# Nanobody variants against a NIPSNAP domain-containing protein

The target was a NIPSNAP domain-containing protein from Actinomycetes.

Target sequence: MFYEIRTEHARPGRGAELARYLDETVIPLHREQGMQVVGSFTGAADTVVWIRRFEDDADRERILEAVHQDPRCAAPAAAVSALTSDPAATIRLVPTAGSALR

Starting nanobody, numbered sequentially along its chain: QVQLVESGGGLVQPGGSLRLSCAASGRGFSTLNMNWVRQPPGKGLEWVSGISGKTGATTYADSVEGRFTIIRDNDKKMVYLQMTSLKTEDTAVYYCARTDLDQFFLHYEGQGTQVTVSS

Backbone model:
Amino acid sequence: MFYEIRTEHARPGRGAELARYLDETVIPLHREQGMQVVGSFTGAADTVVWIRRFEDDADRERILEAVHQDPRCAAPAAAVSALTSDPAATIRLVPTAGSALR
Amino acid sequence: QVQLVESGGGLVQPGGSLRLSCAASGRGFSTLNMNWVRQPPGKGLEWVSGISGKTGATTYADSVEGRFTIIRDNDKKMVYLQMTSLKTEDTAVYYCARTDLDQFFLHYEGQGTQVTVSS
């Protein structure tokens, strides 16, 4: 099991707009395909971060493929492309022994 | 990696028809979800239509549904956009794009093709 920190880079001044779009459209579509979305956050410099949890790499690939094949995801992917300046960055994490997230 | 080249744009009158072409090169075309997006003059990018690589299922923006048809030919590595009943608001640069699975992002690299609908 692991967590994935995904950082979206909104265009200058578009951070709040991107965050709303993620919360209202993008994250629900991922959840419908079985993704465990732990939380979402706004950061400095128009960044928006959302955190996903996967059981293993096979779980991750299965869910991302289901999202990719969902016809409802094309328009949202275009909207994300229009609101962002760079592709998202990801970091894979495993909880520490003292972490409340498991 | 897949490279995409758009063509087939031009000047047409309202009510006219036009067919856009997107030629792909590289590996993996048949598995990619392909899309048309457009940028009207002085406006941001908007999504027009998509077609699934796996299922062939098609989707359309409300503004073009019933008028535009997206078509895929995996053997020729081509995507088309058949446009009919064109309106002045369809004036834009049209781009062919692929969905990036890991990025939840549309990847488009071409110069696009200009469609102008004018009396």

All structures and binding outcomes here were predicted by a model, not measured.

## 1. p.Asn33His/p.Phe104Ile

Binder Asn33 hydrogen-bonded to the backbone of target His68, while binder Phe104 lay among target Val26, His30, Val67, Cys73, Pro76, Ala77 and Val80. With both mutated, predicted affinity fell, and the starting design remained the incumbent, the best so far. The model could not place this variant reliably. Isoleucine may have underfilled the largely hydrophobic pocket, but either mutation could have been responsible.

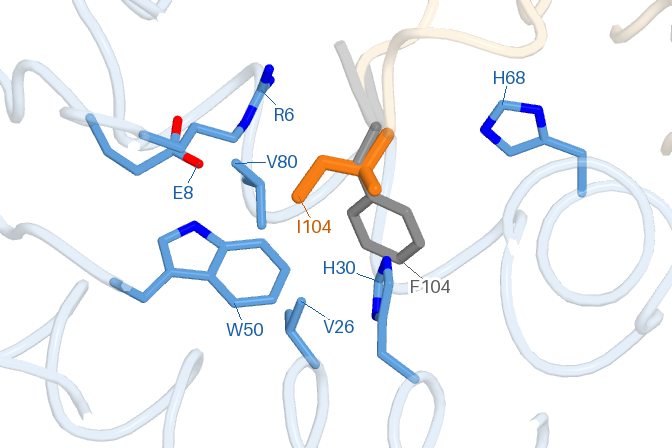
The p.Phe104Ile site, with the old side chain gray, the new one orange, and target residues including Val26, His30 and Val80 blue. Throughout, dashed lines are the polar contacts of just the one model drawn; the text follows the consensus of the predictions, so the two can differ.

## 2. p.Leu101Arg

Binder Leu101 rested against target Leu64 and His68. Predicted affinity rose sharply with arginine, and this variant became the incumbent. Arg101 kept both contacts and formed salt bridges with target Glu61 and Glu65. Reaching this acidic pair probably outweighed its proximity to positively charged target Arg60, which lost its salt bridge to binder Asp102.

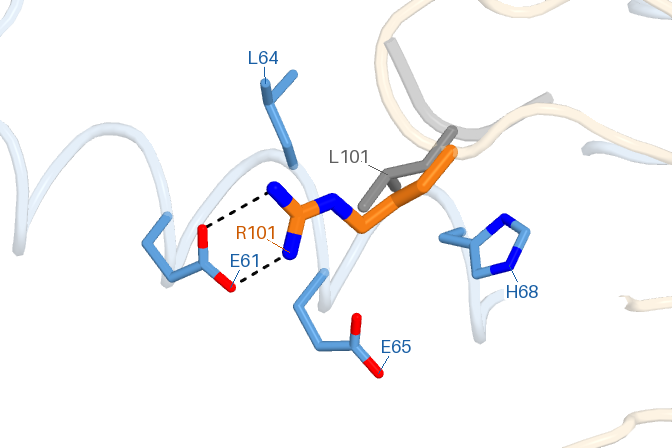
Mutation p.Leu101Arg beside target Glu61, Leu64, Glu65 and His68.

## 3. p.Phe104Arg

Binder Phe104 occupied the pocket lined by target Val26, Val67 and Val80. Arginine was predicted to impair binding severely and was discarded. No dependable bound structure emerged, but burying a charge among nonpolar side chains was probably costly.

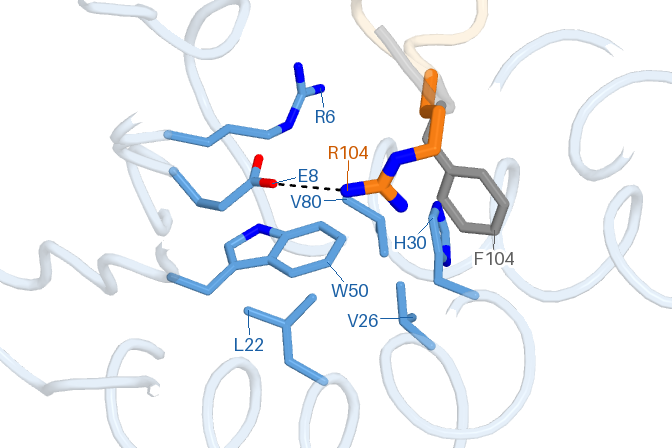
Mutation p.Phe104Arg with target Val26, His30, Trp50 and Val80.

## 4. p.Leu106Lys

Binder Leu106 touched target Ala77 and Ala78, and its backbone hydrogen-bonded to target Ser81. The lysine variant was far less likely to bind, by the model, and was dropped. Its binding geometry was uncertain, though two alanines would offer little to compensate a positive charge.

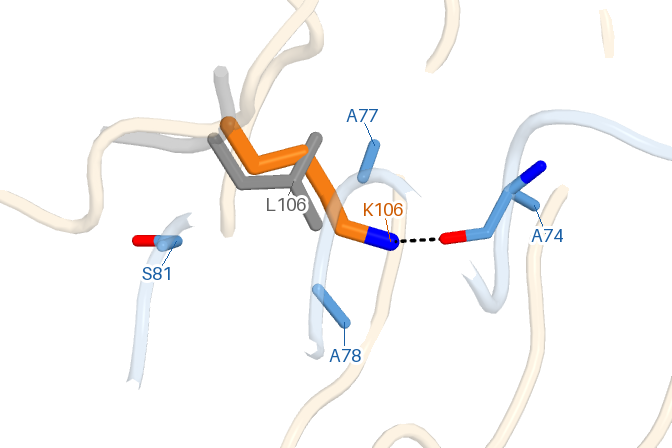
Target Ala74, Ala77, Ala78 and Ser81 around p.Leu106Lys.

## 5. p.Ser52Val

Binder Ser52 made a hydrogen bond to target Gln69. The modelled interface improved with valine, which was carried forward. Val52 lay against target Gln69 and Pro71, and binder Ala57 also reached that proline, suggesting that nonpolar contact suited this patch. Elsewhere, binder Asp102 regained its bridge to target Arg60, while target His68 lost one hydrogen bond with binder Asn33 and its contact with binder Thr99.

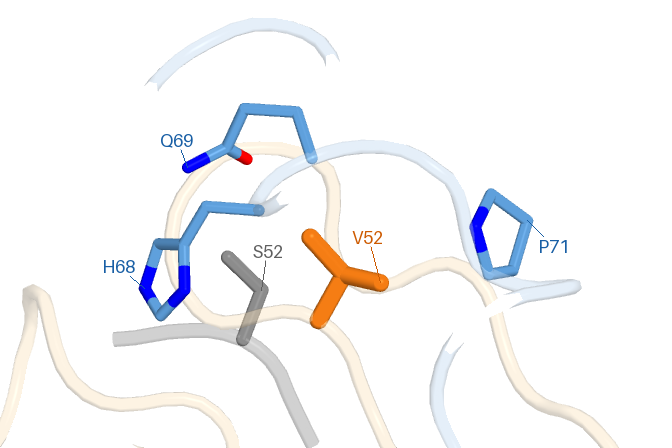
Mutation p.Ser52Val near target His68, Gln69 and Pro71.

## 6. p.Ala57Thr

Binder Ala57 touched target Pro71. Threonine left predicted affinity about the same, so the incumbent stood. Thr57 touched the same proline, and its hydroxyl found no target partner.

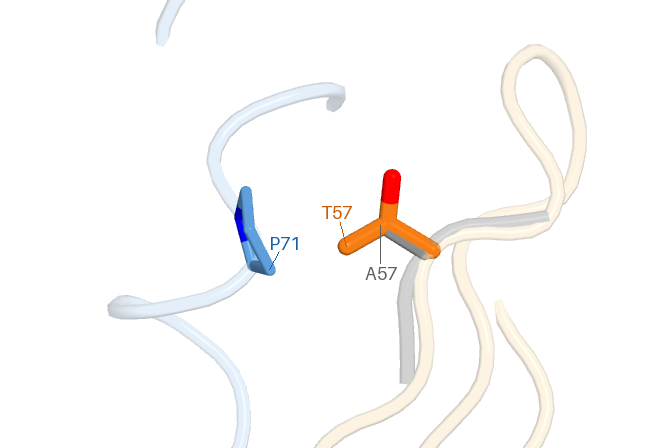
Mutation p.Ala57Thr next to target Pro71.

## 7. p.Asn33Asp/p.Ala57Leu

Binder Asn33 bonded to the backbone of target His68, and binder Ala57 met target Pro71. The modelled interface deteriorated greatly, and neither mutation was kept. Asp33 still hydrogen-bonded to His68, but no longer to its backbone. Leu57 touched Pro71, while binder Val52 lost that contact. The new charge, crowding at the proline, or both may have been responsible.

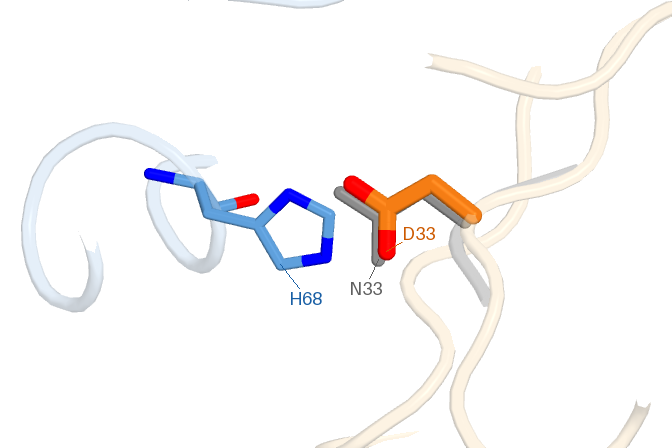
Mutation p.Asn33Asp beside target His68.

## 8. p.Phe105Met

Binder Phe105 lay across target Ser81, Asp86 and Pro87. Methionine was predicted to improve binding and entered the incumbent. Met105 retained only the Ser81 contact; binder Thr99 returned to target His68, and binder Asp102 lost its salt bridge. A flexible chain may have fitted more easily than a rigid ring, although the contacts alone did not explain the gain.

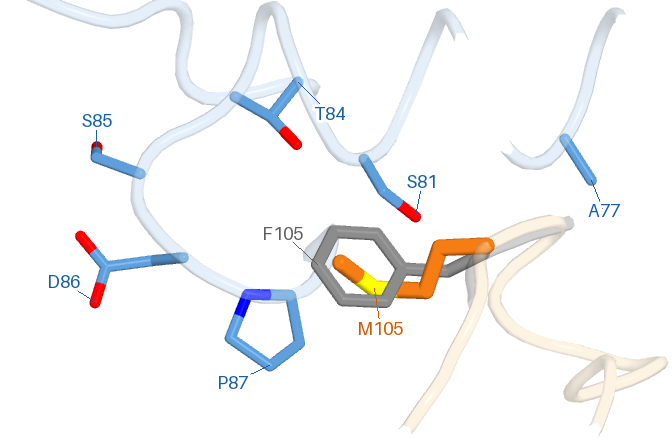
Target Ser81, Thr84, Asp86 and Pro87 around p.Phe105Met.

## 9. p.Met105Gln

Binder Met105 contacted only target Ser81. With glutamine, predicted affinity held steady, and methionine stayed. Gln105 additionally touched target Val80 and hydrogen-bonded to target Thr84, perhaps just repaying the cost of stripping water from its amide.

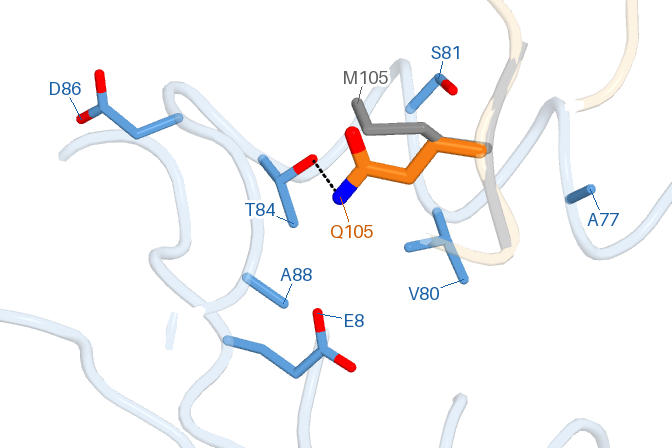
Mutation p.Met105Gln with target Val80, Ser81 and Thr84.

## 10. p.Leu106Phe

Binder Leu106 covered target Ala77 and Ala78. Predicted affinity fell with phenylalanine, which was rejected. Phe106 kept those contacts and the backbone bond to target Ser81, so no lost interaction explained the result. The ring may have been too bulky against this helix.

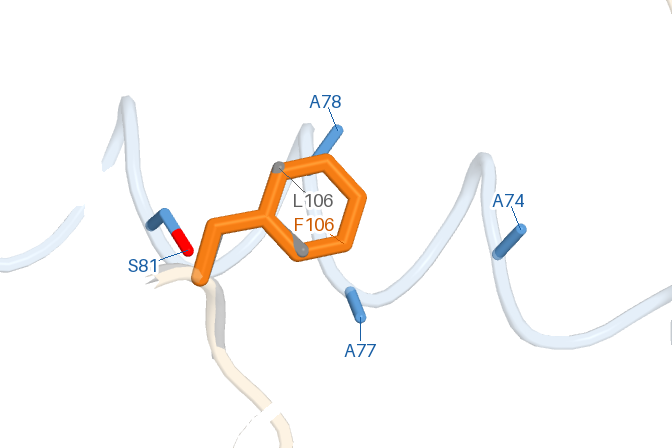
Mutation p.Leu106Phe against target Ala77, Ala78 and Ser81.

## 11. p.Asn33Arg/p.Leu106Phe

Binder Asn33 engaged target His68, and binder Leu106 met target Ala77 and Ala78. By the model, the double variant was much less likely to bind, and the incumbent remained. Phe106 preserved leucine's contacts, while Arg33 hydrogen-bonded to the target backbone at Val67, His68, Asp70 and Cys73. Since p.Leu106Phe alone had cost less, arginine probably added a penalty despite its extra bonds, perhaps through bulk or buried charge.

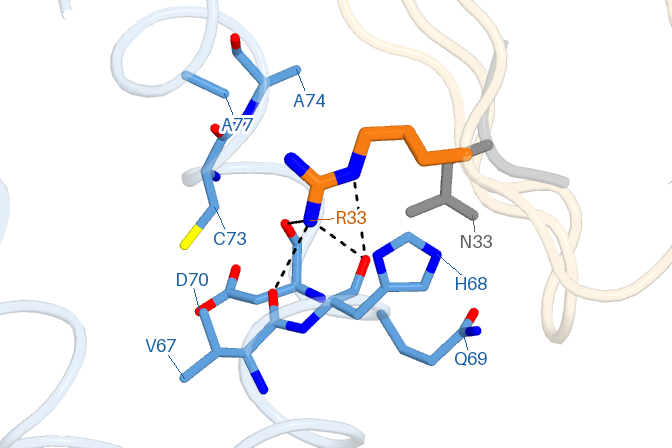
Target Val67, His68, Asp70 and Cys73 around p.Asn33Arg.

## 12. p.Leu106Gln

Binder Leu106 again started against target Ala77 and Ala78. The modelled interface was about as good with glutamine, and leucine was retained. Gln106 kept the existing contacts and added a hydrogen bond to the backbone of target Ala74. The site apparently tolerated neutral polarity better than a positive charge or a ring.

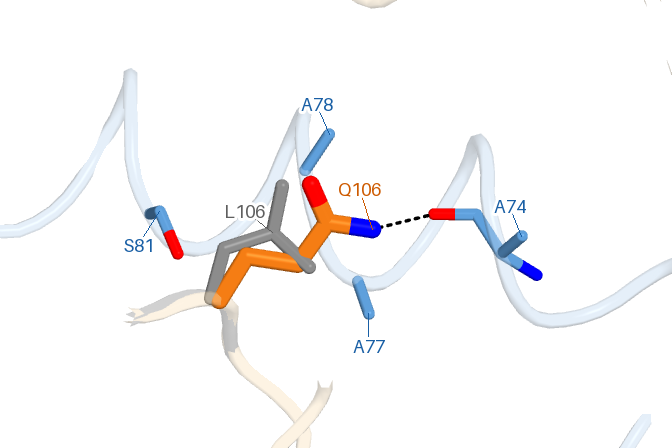
Mutation p.Leu106Gln near target Ala74, Ala77, Ala78 and Ser81.

## 13. p.Lys54Ser

Binder Lys54 leaned on target Gln69. Predicted affinity hardly moved with serine, leaving the incumbent in place. Ser54 hydrogen-bonded to the same glutamine, which seemed an even trade.

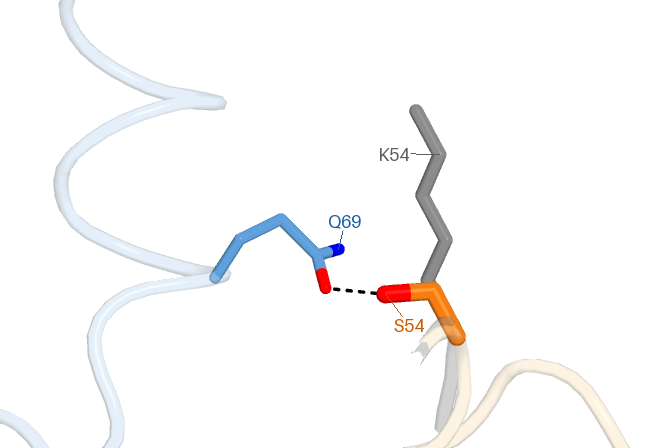
Mutation p.Lys54Ser beside target Gln69.

## 14. p.Asp102Tyr

Binder Asp102 hydrogen-bonded through its backbone to target Arg6. Tyrosine was predicted to impair binding and was not adopted. Tyr102 bonded to target Glu61 instead, and binder Arg101 lost contact with target Leu64. The larger residue probably shifted the binder loop away from a favorable position.

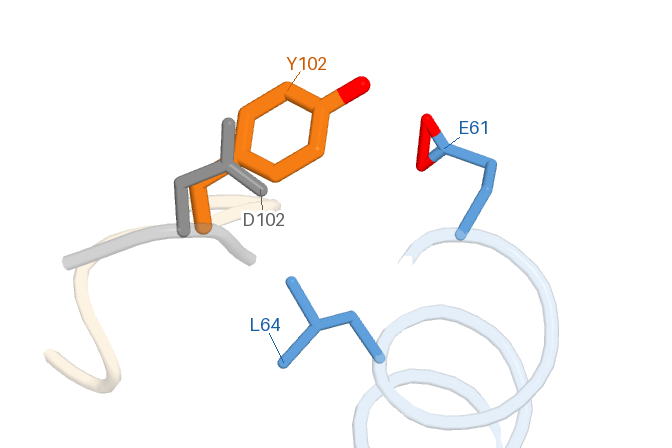
Mutation p.Asp102Tyr with target Glu61 and Leu64.

## 15. p.Arg101Lys/p.His107Phe

Binder Arg101 bridged target Glu61 and Glu65, whereas binder His107 had no persistent target contact. Predicted affinity fell steeply, and both mutations were discarded. Lys101 kept both salt bridges and Phe107 found no regular partner, so the contacts offered little explanation. Arginine's broad guanidinium group may have mattered beyond its charge, or Phe107 may have disturbed the loop.

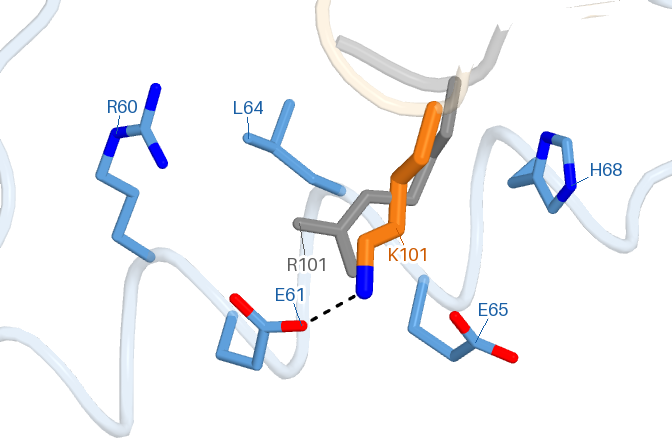
Target Arg60, Glu61, Glu65 and His68 around p.Arg101Lys.

## 16. p.Arg101Pro

Besides its salt bridges, binder Arg101 touched target Leu64 and His68. With proline the modelled interface deteriorated badly, so arginine stayed. Pro101 reached only His68, and binder Asp102 and Gln103 lost their backbone bonds to target Arg6. Gln103 also released target Ala88. Proline probably distorted the loop as well as removing the charge.

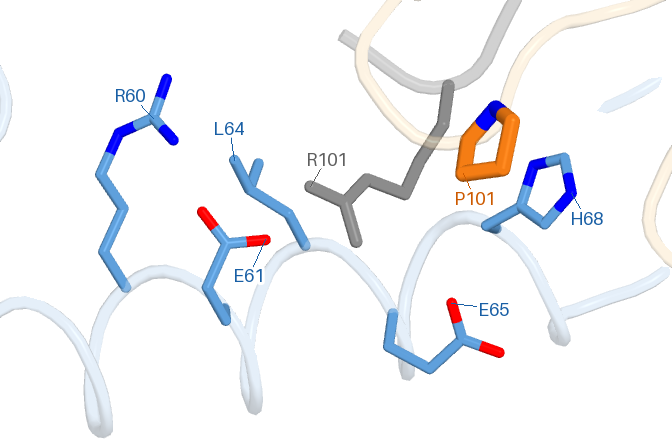
Mutation p.Arg101Pro near target Glu61, Leu64, Glu65 and His68.

## 17. p.Arg101Val

Binder Arg101 spanned the target helix from Glu61 to His68. Valine made binding far less likely, by the model, and was rejected. Val101 touched only His68, which lost contact with binder Thr99. The neighboring backbone bonds survived this time, suggesting that losing arginine's reach and charge was damaging in itself.

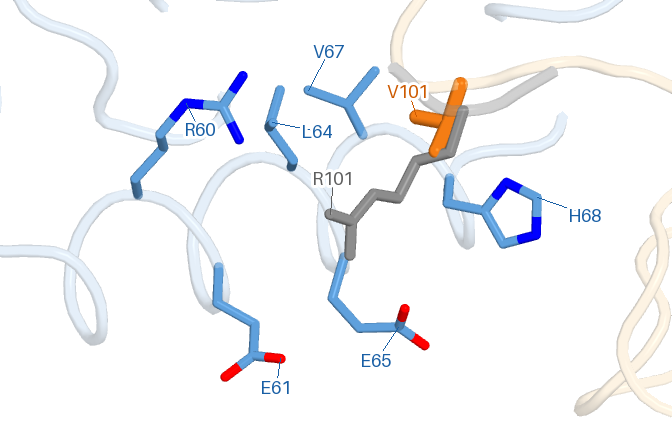
Mutation p.Arg101Val with target Glu61, Leu64, Glu65 and His68.

## 18. p.Asn33Leu

Binder Asn33 lay against target His68 and bonded to its backbone. Leucine left predicted affinity essentially unchanged and was not carried forward. Leu33 touched target His68 and Ala74 and bonded to His68 through its own backbone. The asparagine amide therefore appeared replaceable by a neutral group of similar size.

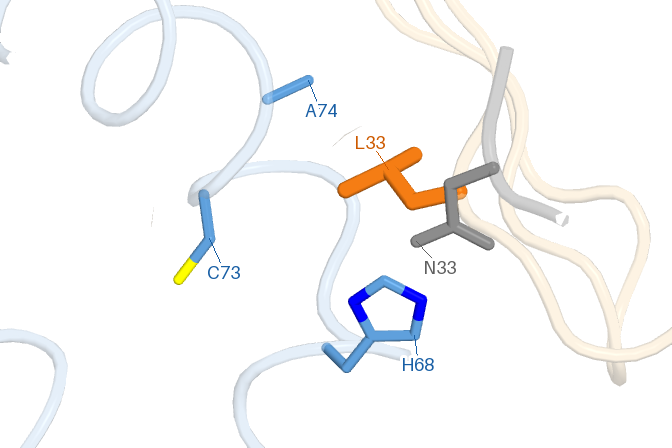
Target His68, Cys73 and Ala74 around p.Asn33Leu.

## 19. p.Met105Arg/p.Leu106Ile

Binder Met105 touched target Ser81, and binder Leu106 covered target Ala77 and Ala78. Predicted affinity rose, and both mutations joined the incumbent. Arg105 formed a salt bridge with target Glu8, hydrogen-bonded to target Thr84 and contacted target Val80 and Ser81, despite lying near target Arg6. Ile106 preserved leucine's contacts. The salt bridge was a plausible contributor, but neither mutation was tested alone.

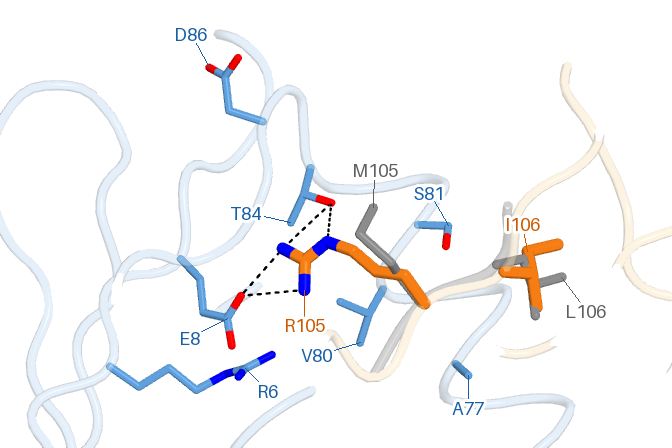
Mutations p.Met105Arg/p.Leu106Ile with target Arg6, Glu8, Ala77, Ser81 and Thr84.

## What the target wants from a binder

Variant 19 was the best overall, with predicted affinity far above that of the start. It carried p.Ser52Val/p.Leu101Arg/p.Phe105Arg/p.Leu106Ile.

Final sequence: QVQLVESGGGLVQPGGSLRLSCAASGRGFSTLNMNWVRQPPGKGLEWVSGIVGKTGATTYADSVEGRFTIIRDNDKKMVYLQMTSLKTEDTAVYYCARTDRDQFRIHYEGQGTQVTVSS

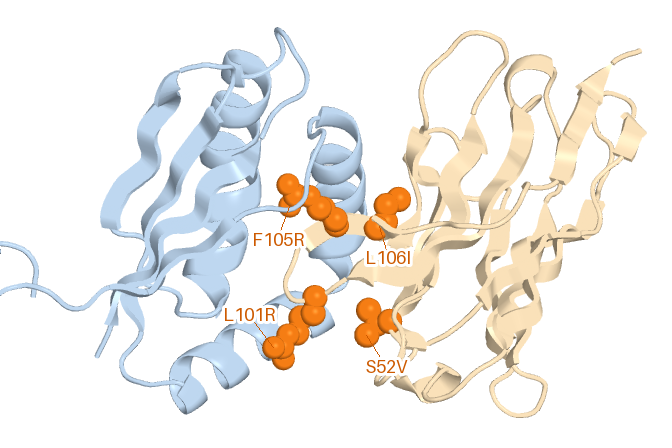
The whole final complex, with the target pale blue, the binder pale orange, and side chains that differ from the start as orange spheres.

The predictions favored an interface carried by binder residues 101 to 106. Arginine at 101 paired with target Glu61 and Glu65, the backbone at 102 and 103 held target Arg6, and phenylalanine at 104 filled the hydrophobic pocket. Binder position 105 suited long, flexible side chains, including an arginine that reached target Glu8, while 106 suited medium-sized, uncharged ones. Outside this loop, the model favored valine at binder position 52 against target Pro71 and accepted asparagine or leucine at 33 beside target His68.

The predictions disfavored short nonpolar side chains or proline at binder position 101, tyrosine at 102, arginine at 104, and lysine or phenylalanine at 106. Charged residues at 33 also looked unfavorable, although they appeared only in double variants. Extra hydrogen bonds alone were no assurance of higher predicted affinity.